Shaping a minibinder for a rubrerythrin domain

A tyrosine, large and ringed, stands among small alanines on one helix of our target, a rubrerythrin diiron-binding domain-containing protein from Candidatus Bipolaricaulota. Our binder has 72 residues. All structures and effects on binding here are computed estimates, and none has been tested by experiment.

Target sequence: MGNQEDILKGALLLEQRSKALYEGSVQGAQSAAVREIFLTLAHEEGRHIEVLSQAFADLMRTGRVSTGAPAERPADIAGGVLTEAVKAEISAASYEAAALYAAMALEERAVAFYSEAERTSPGEAKALYSWLASWERSHLDLLTSLDQELRQKVWNDQRFWPF

Starting binder: SSFLAGLSFEELNDMLKKFVKKFGEILEAEDILLFFKRMYERIGDKSLMLKVAKNFLGEEEFEEFEEYVNSR

Predicted structure:
Amino acid sequence: MGNQEDILKGALLLEQRSKALYEGSVQGAQSAAVREIFLTLAHEEGRHIEVLSQAFADLMRTGRVSTGAPAERPADIAGGVLTEAVKAEISAASYEAAALYAAMALEERAVAFYSEAERTSPGEAKALYSWLASWERSHLDLLTSLDQELRQKVWNDQRFWPF
Amino acid sequence: SSFLAGLSFEELNDMLKKFVKKFGEILEAEDILLFFKRMYERIGDKSLMLKVAKNFLGEEEFEEFEEYVNSR
């Protein structure tokens, strides 16, 4: 009971921090493709906050997490967002690279957090945290793919990282 | 080493100061540690990354980063 309250508070903090990072990174990004990716991720973190807020409210009212996994599932975000047209337009300044690396760090923490929460939680709570873990892994996969595209683009051009 | 081979310590350090100033209230010490691990994977310059990271990581996090860099 108190364990689930602590998990949900920690989850909301992680999601709010991730959302704030993505939103702040949109403001600083010069690449339209990178801005769209960060905006998409910010919106998805907002969805996670809505789901977690409902789960928290249910816990406070009833004493248990009764929100199971929502119906939506992470699509292949890398394939759907990182299209060939987006890959051709992608560029990175040092600020966007730093934002990308910070985002990867937060997503790795989120995956670890939800994986542990899933392992230690029963019933509908387990399903909810499994769902969140899968979403955050899809975000990490997208960011990893973006990093790979940026590294391959720099390698092929044989140029230093732009500033 | 080709990715950022031209950056000086001062150039990288100044850019990171600006970044951490903007996001410092969002990022915790553990986040900054993971951020440096990911940056090292892209930069690859062991000496430069250790020198820069010392300005941004606490002692415990820096020791973990140093182990990470040396174990790669």
């Amino acid at each position: 009971m108190g364990n689930q309250e602590d998990i949900l508070k920690g989850a909301l903090l992680l999601e709010q921090r991730s959302k704030a990072l993505y939103e702040g990174s949109v403001q600083g990004a010069q690449s339209a493709a990178v801005r769209e990716i960060f905006l998409t991720l910010a919106h998805e973190e907002g969805r996670h906050i809505e789901v977690l807020s409902q789960a928290f409210a249910d816990l406070m009212r009833t004493g248990r997490v009764s929100t199971g996994a929502p119906a939506e599932r992470p699509a292949d975000i890398a394939g759907g967002v990182l299209t060939e047209a987006v890959k051709a337009e992608i560029s990175a300044a040092s600020y966007e690279a730093a934002a990308l690396y910070a985002a990867m760090a937060l997503e790795e923490r989120a995956v670890a957090f939800y994986s542990e929460a899933e392992r230690t939680s029963p019933g509908e709570a387990k399903a909810l945290y499994s769902w969140l873990a899968s979403w955050e892994r899809s975000h990490l996969d997208l960011l990893t793919s973006l990093d790979q595209e940026l590294r391959q683009k720099v390698w092929n051009d044989q140029r230093f990282w732009p500033f | 080493s080709s990715f950022l081979a031209g950056l000086s310590f001062e150039e990288l350090n100044d850019m990171l100061k600006k970044f951490v100033k903007k996001f410092g209230e969002i990022l915790e010490a553990e986040d900054i540690l993971l951020f440096f691990k990911r940056m090292y994977e892209r930069i690859g310059d062991k000496s430069l990354m250790l020198k820069v990271a010392k300005n941004f990581l606490g002692e415990e996090e820096f020791e973990e980063f140093e182990e990470y860099v040396n174990s790669r």

Each trial alters the binder and is compared with the best design so far. That is initially the starting design, which the modelling cannot place on the target with confidence.

What does F35Y do, adding a hydroxyl to a ring in the binder's second helix? Result: the design ranks lower. Neither version has a reliable placement, so contacts cannot tell us why.

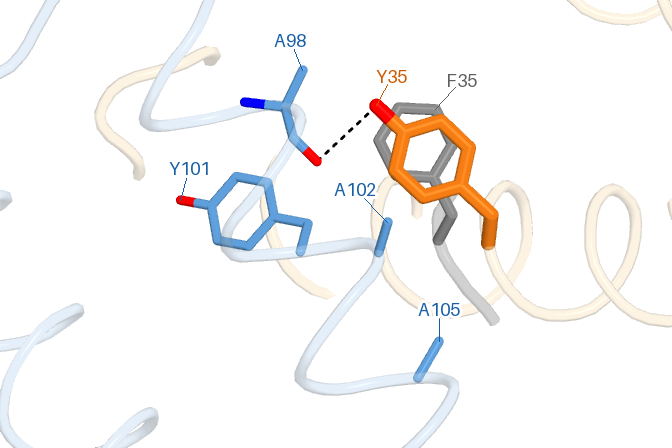
F35Y near target Tyr101 and Ala102, with the old side chain gray, the new one orange and target residues blue. Here and below, any dashes link polar atoms that lie close in one sampled model; the text counts only contacts that most of the models share.

How about E30Q, which removes a negative charge from the same helix? Result: the rank is about the same. The placement stays uncertain, and Glu30 remains.

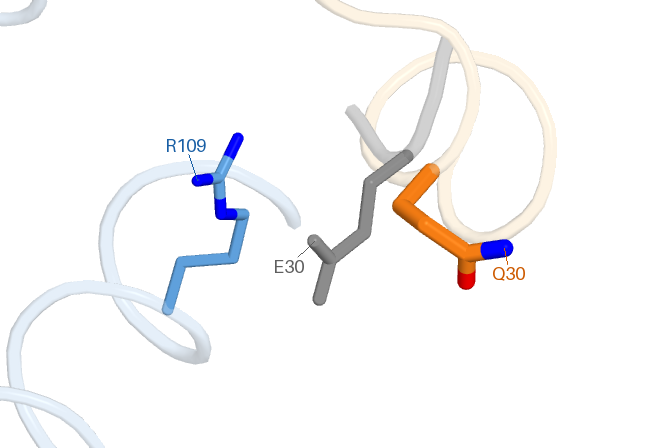
E30Q beside target Arg109.

What if E28F puts an aromatic ring in the loop before that helix? Result: again, little changes. With no trustworthy pose, we learn little about this position, and the starting design stands.

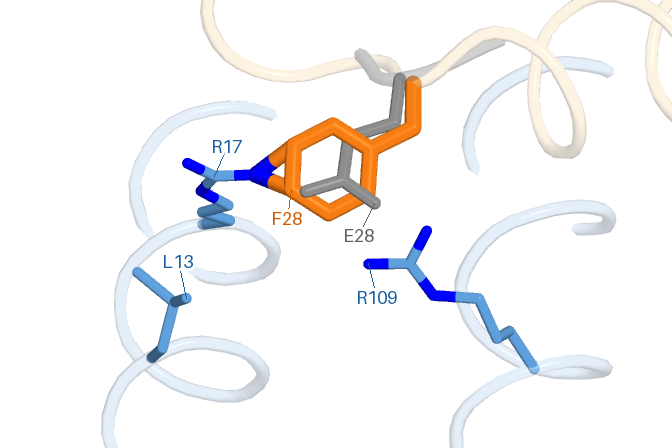
E28F with target Leu13, Arg17 and Arg109.

What comes of D31E, lengthening an acid in the second helix by one carbon? Result: predicted binding is stronger, and a confident pose appears. Glu31 forms salt bridges with target Arg17 and Arg109 and lies against Leu106 and Arg109. The extra reach probably lets its charge meet the arginines. We carry this swap forward.

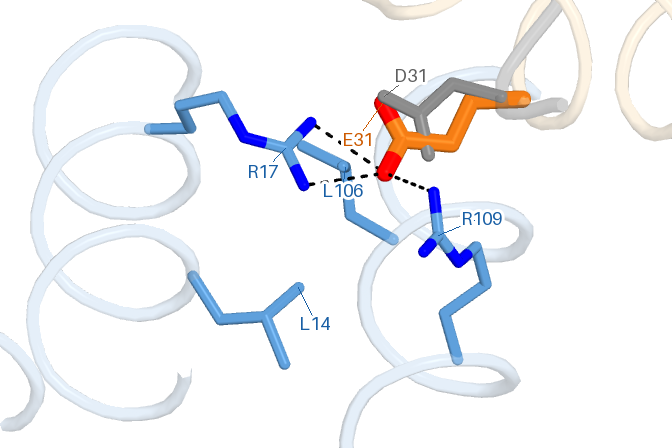
D31E with target Arg17, Leu106 and Arg109.

What happens when K22M removes a positive charge from the first helix? Result: the modelled interaction gets weaker. Lys22 hydrogen-bonds to target Tyr95 and the backbone of Gly24. Methionine rests against Tyr95 but cannot donate such bonds, a plausible cost. Neighbouring contacts shift too, and we retain lysine.

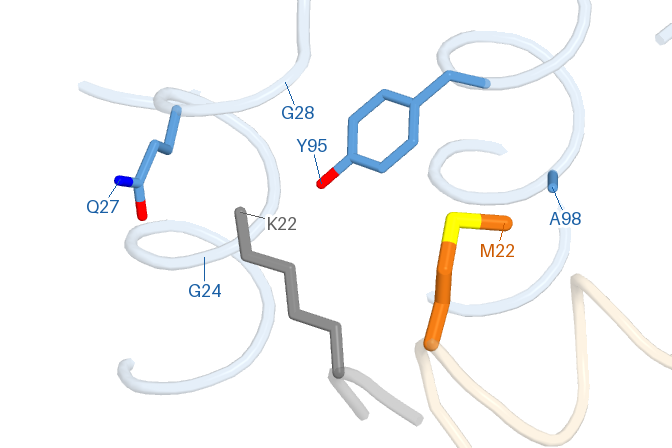
K22M with target Gly24, Gln27 and Tyr95.

And E31Q, exchanging the second helix's glutamate for its amide? Result: the design ranks far lower. The pose that held the salt bridges to target Arg17 and Arg109 becomes uncertain. Glutamine is almost the same size, so the missing charge is the likely cause.

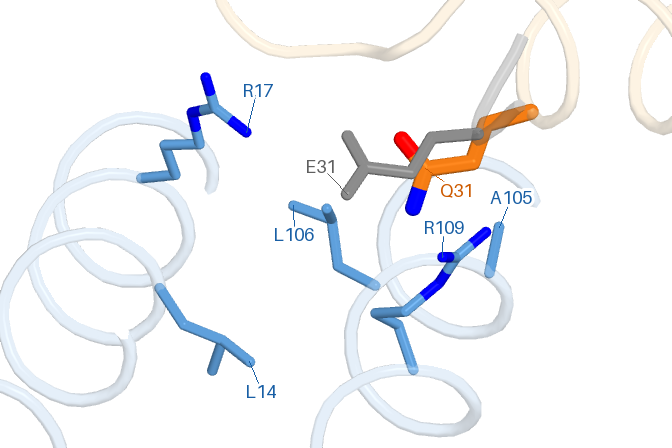
E31Q with target Arg17, Leu106 and Arg109.

Where does L27W lead, with a larger side chain in the loop between the first and second helices? Result: to weaker predicted binding. Leu27 nestles against target Leu106, whereas the tryptophan version has no dependable pose. The ring may be too bulky here.

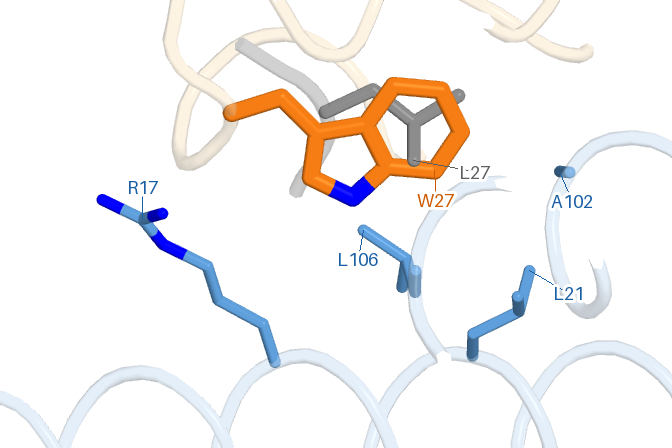
L27W with target Leu21, Ala102 and Leu106.

What does a hydrophobic side chain do in the second helix, as in E31L? Result: the modelled interaction weakens. Leucine touches target Ala105 and Leu106, but the salt bridges vanish, as does the bond from binder Ile26's backbone to target Arg17. New packing elsewhere apparently cannot compensate. Of the residues tried here, only glutamate combines negative charge with reach, and it stays.

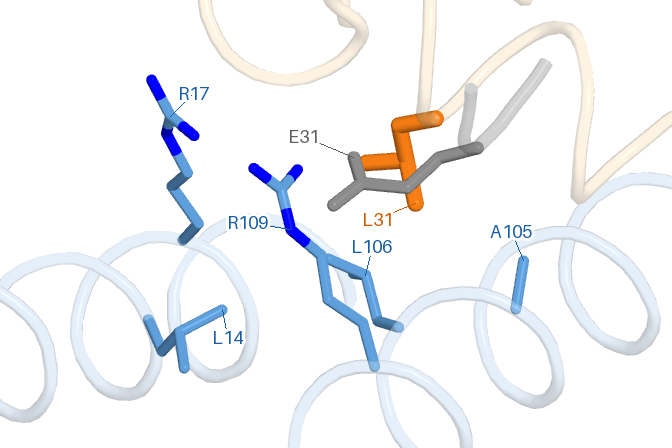
E31L with target Arg17, Ala105, Leu106 and Arg109.

How does K22R fare, trading one positive side chain for another in the first helix? Result: it ranks lower. Lysine's bonds to target Gly24 and Tyr95 give way to an uncertain placement. Arginine can donate hydrogen bonds too, so the contacts leave this unexplained.

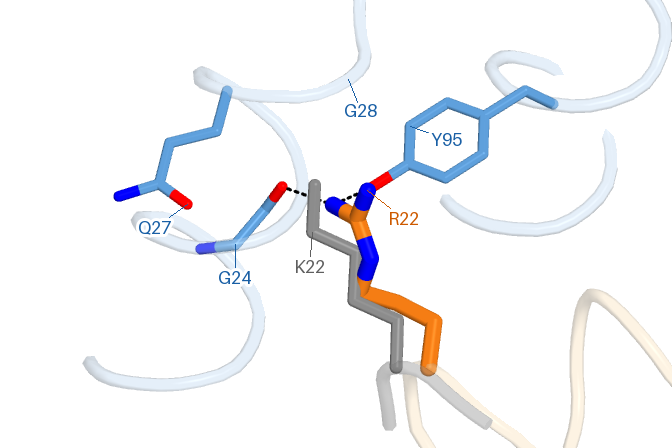
K22R with target Gly24, Gln27 and Tyr95.

What about F3Y, adding a hydroxyl in the binder's opening loop? Result: the modelled interaction gets stronger. Phe3 lies against target Arg159. Tyr3 sits instead among Ala92, Ala97, Leu150, Arg151 and Val154, and hydrogen-bonds to Asp147. A ring with a polar tip seems suited to this largely nonpolar pocket with an acid beside it. This becomes the best design so far.

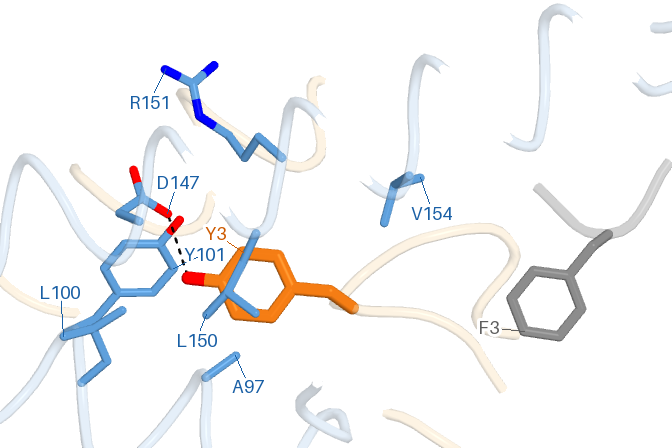
F3Y with target Ala97, Asp147, Leu150, Arg151 and Val154, the old binder laid onto the new pose.

What follows from K22H, placing a short ring in the first helix? Result: predicted binding is weaker. Lysine reaches the backbone of target Gly24, while histidine only grazes Tyr95. It is probably too short to supply that hydrogen bond, and we leave it behind.

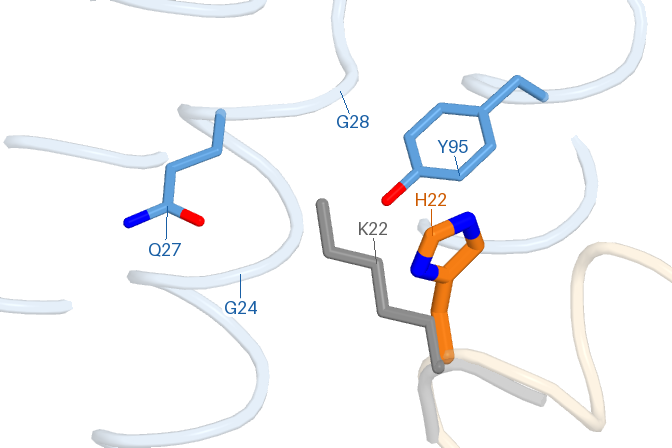
K22H with target Gly24, Gln27 and Tyr95.

Suppose we pair E28N in the connecting loop with M39P in the second helix? Result: the rank falls sharply, and the pose is no longer reliable. Beforehand, Glu28 forms salt bridges with target Arg17 and Arg109, and Met39 contacts Tyr101. Asparagine lacks the charge, and proline tends to break helices. Either could be responsible, and neither is kept.

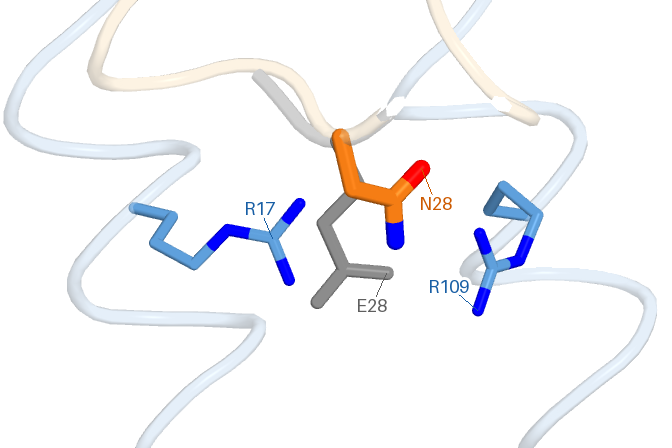
E28N with target Arg17 and Arg109.

What does F35M bring, replacing a ring in the second helix with a flexible chain? Result: stronger predicted binding. Both residues touch target Ala98, Tyr101 and Ala102, but binder Arg38 now also meets target Met104. Methionine may settle onto this surface more easily than a rigid ring, though the contacts alone do not establish that. We keep it.

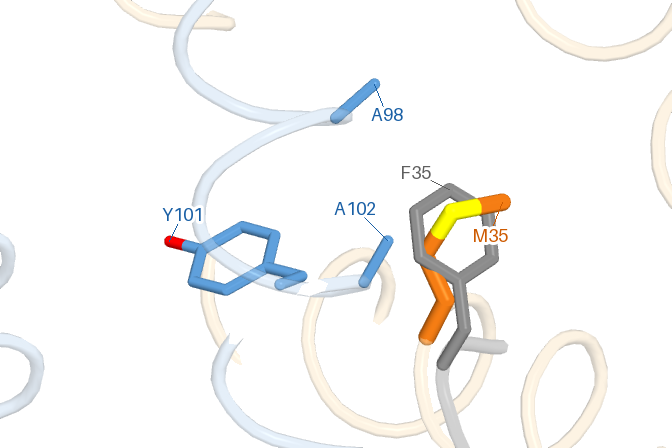
F35M with target Ala98, Tyr101 and Ala102.

How about the opposite exchange in the first helix, M15F? Result: the modelled interaction gets much weaker. Position 15 still touches target Ser94, Tyr95 and Ala98, and binder Glu30 gains a salt bridge to target Arg109. However, binder Tyr3 and Leu4 lose their hydrogen bond and packing, respectively, with target Tyr101, and binder Met35 leaves target Ala98. The ring may push its neighbours out of position, so Met15 stays.

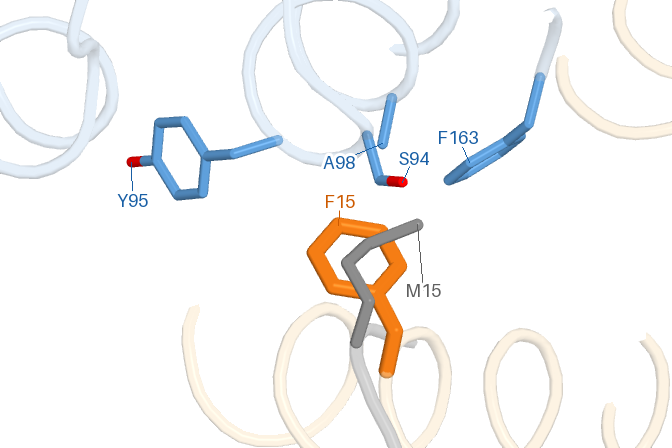
M15F with target Ser94, Tyr95 and Ala98.

What if L4F places a ring in the opening loop? Result: the rank hardly moves. Either residue lies against target Ser94, Ala97 and Tyr101, although with phenylalanine, binder Tyr3 slips away from target Arg151 and Val154. The larger group seems tolerated without benefit, and leucine remains.

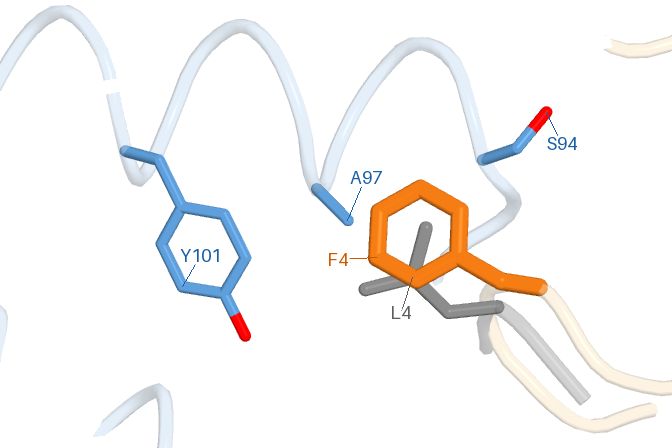
L4F with target Ser94, Ala97 and Tyr101.

And S1V, at the very tip of that loop? Result: predicted binding is essentially unchanged. Serine only brushes target Gln30, Ala92 and Ala93, and valine only brushes Val154. Such marginal contact probably leaves little to gain or lose, so serine stays.

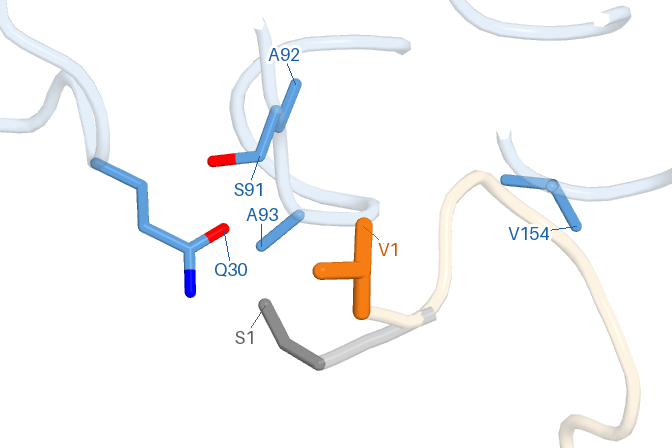
S1V with target Gln30, Ala92, Ala93 and Val154.

What happens when K22R in the first helix comes with R38Y in the second? Result: the design ranks higher. Arg22 preserves the hydrogen bond to target Gly24's backbone. Tyr38, like the arginine before it, lies against target Tyr101 and Met104, and it replaces the salt bridge to Glu108 with a hydrogen bond. Its ring may cover that surface better. K22R alone ranked lower earlier, which hints at a role for Tyr38, but the background has changed and R38Y is never tried alone. Both swaps go forward.

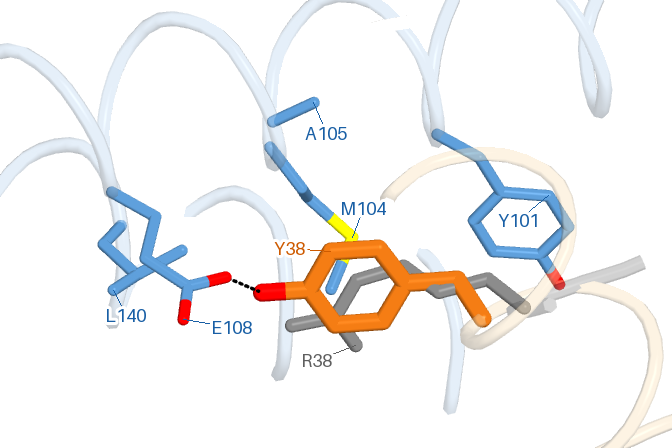
R38Y with target Tyr101, Met104 and Glu108.

What comes of shrinking side chains in the opening and connecting loops, with Y3T and L27G? Result: predicted binding is far weaker. Tyr3 fills its pocket, hydrogen-bonding to target Tyr101, Asp147 and the backbone of Ala92, while threonine merely skims Ser94 and Val154. Gly27 gives up leucine's packing against target Ala102 and Leu106. Both losses plausibly matter, but we cannot separate them, and the pair is dropped.

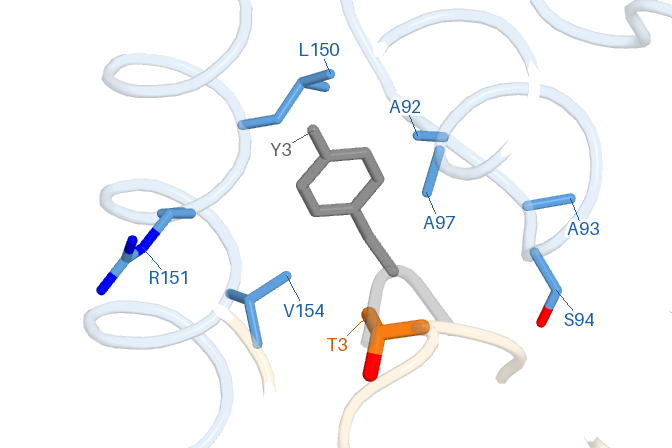
Y3T with target Ala92, Ser94, Ala97, Leu150 and Val154.

The best design overall carries F3Y, K22R, D31E, F35M and R38Y. It ranks far above the start and has a confidently predicted interface.

Final binder: SSYLAGLSFEELNDMLKKFVKRFGEILEAEEILLMFKYMYERIGDKSLMLKVAKNFLGEEEFEEFEEYVNSR

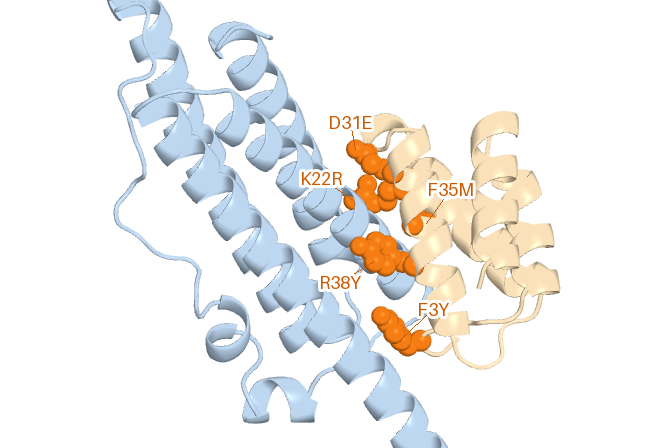
The whole final complex, with the target pale blue, the binder pale orange and side chains that differ from the start as orange spheres.

So what does this target want? The predictions favor glutamate at binder position 31, facing target Arg17 and Arg109, with binder Glu28 and Glu30 adding salt bridges nearby. They favor tyrosine at position 3, packed in the pocket by target Ala97 and Leu150 and bonded to Asp147.

Along the target's alanine-rich helix, they favor flexible methionines at binder positions 15 and 35 and leucine at 27, with binder Phe19 and Phe23 extending the packing around target Tyr95. Position 22 appears to need a long hydrogen-bond donor for target Gly24. Arginine there is favored only in the design that also has Tyr38 against target Tyr101 and Met104.

The predictions argue against shortening or neutralizing binder Glu31, against aromatic rings at positions 15, 27 and 35, and against methionine or histidine at 22. They also disfavor shrinking Tyr3 and Leu27 together, or pairing a neutral residue at 28 with a proline in the second helix.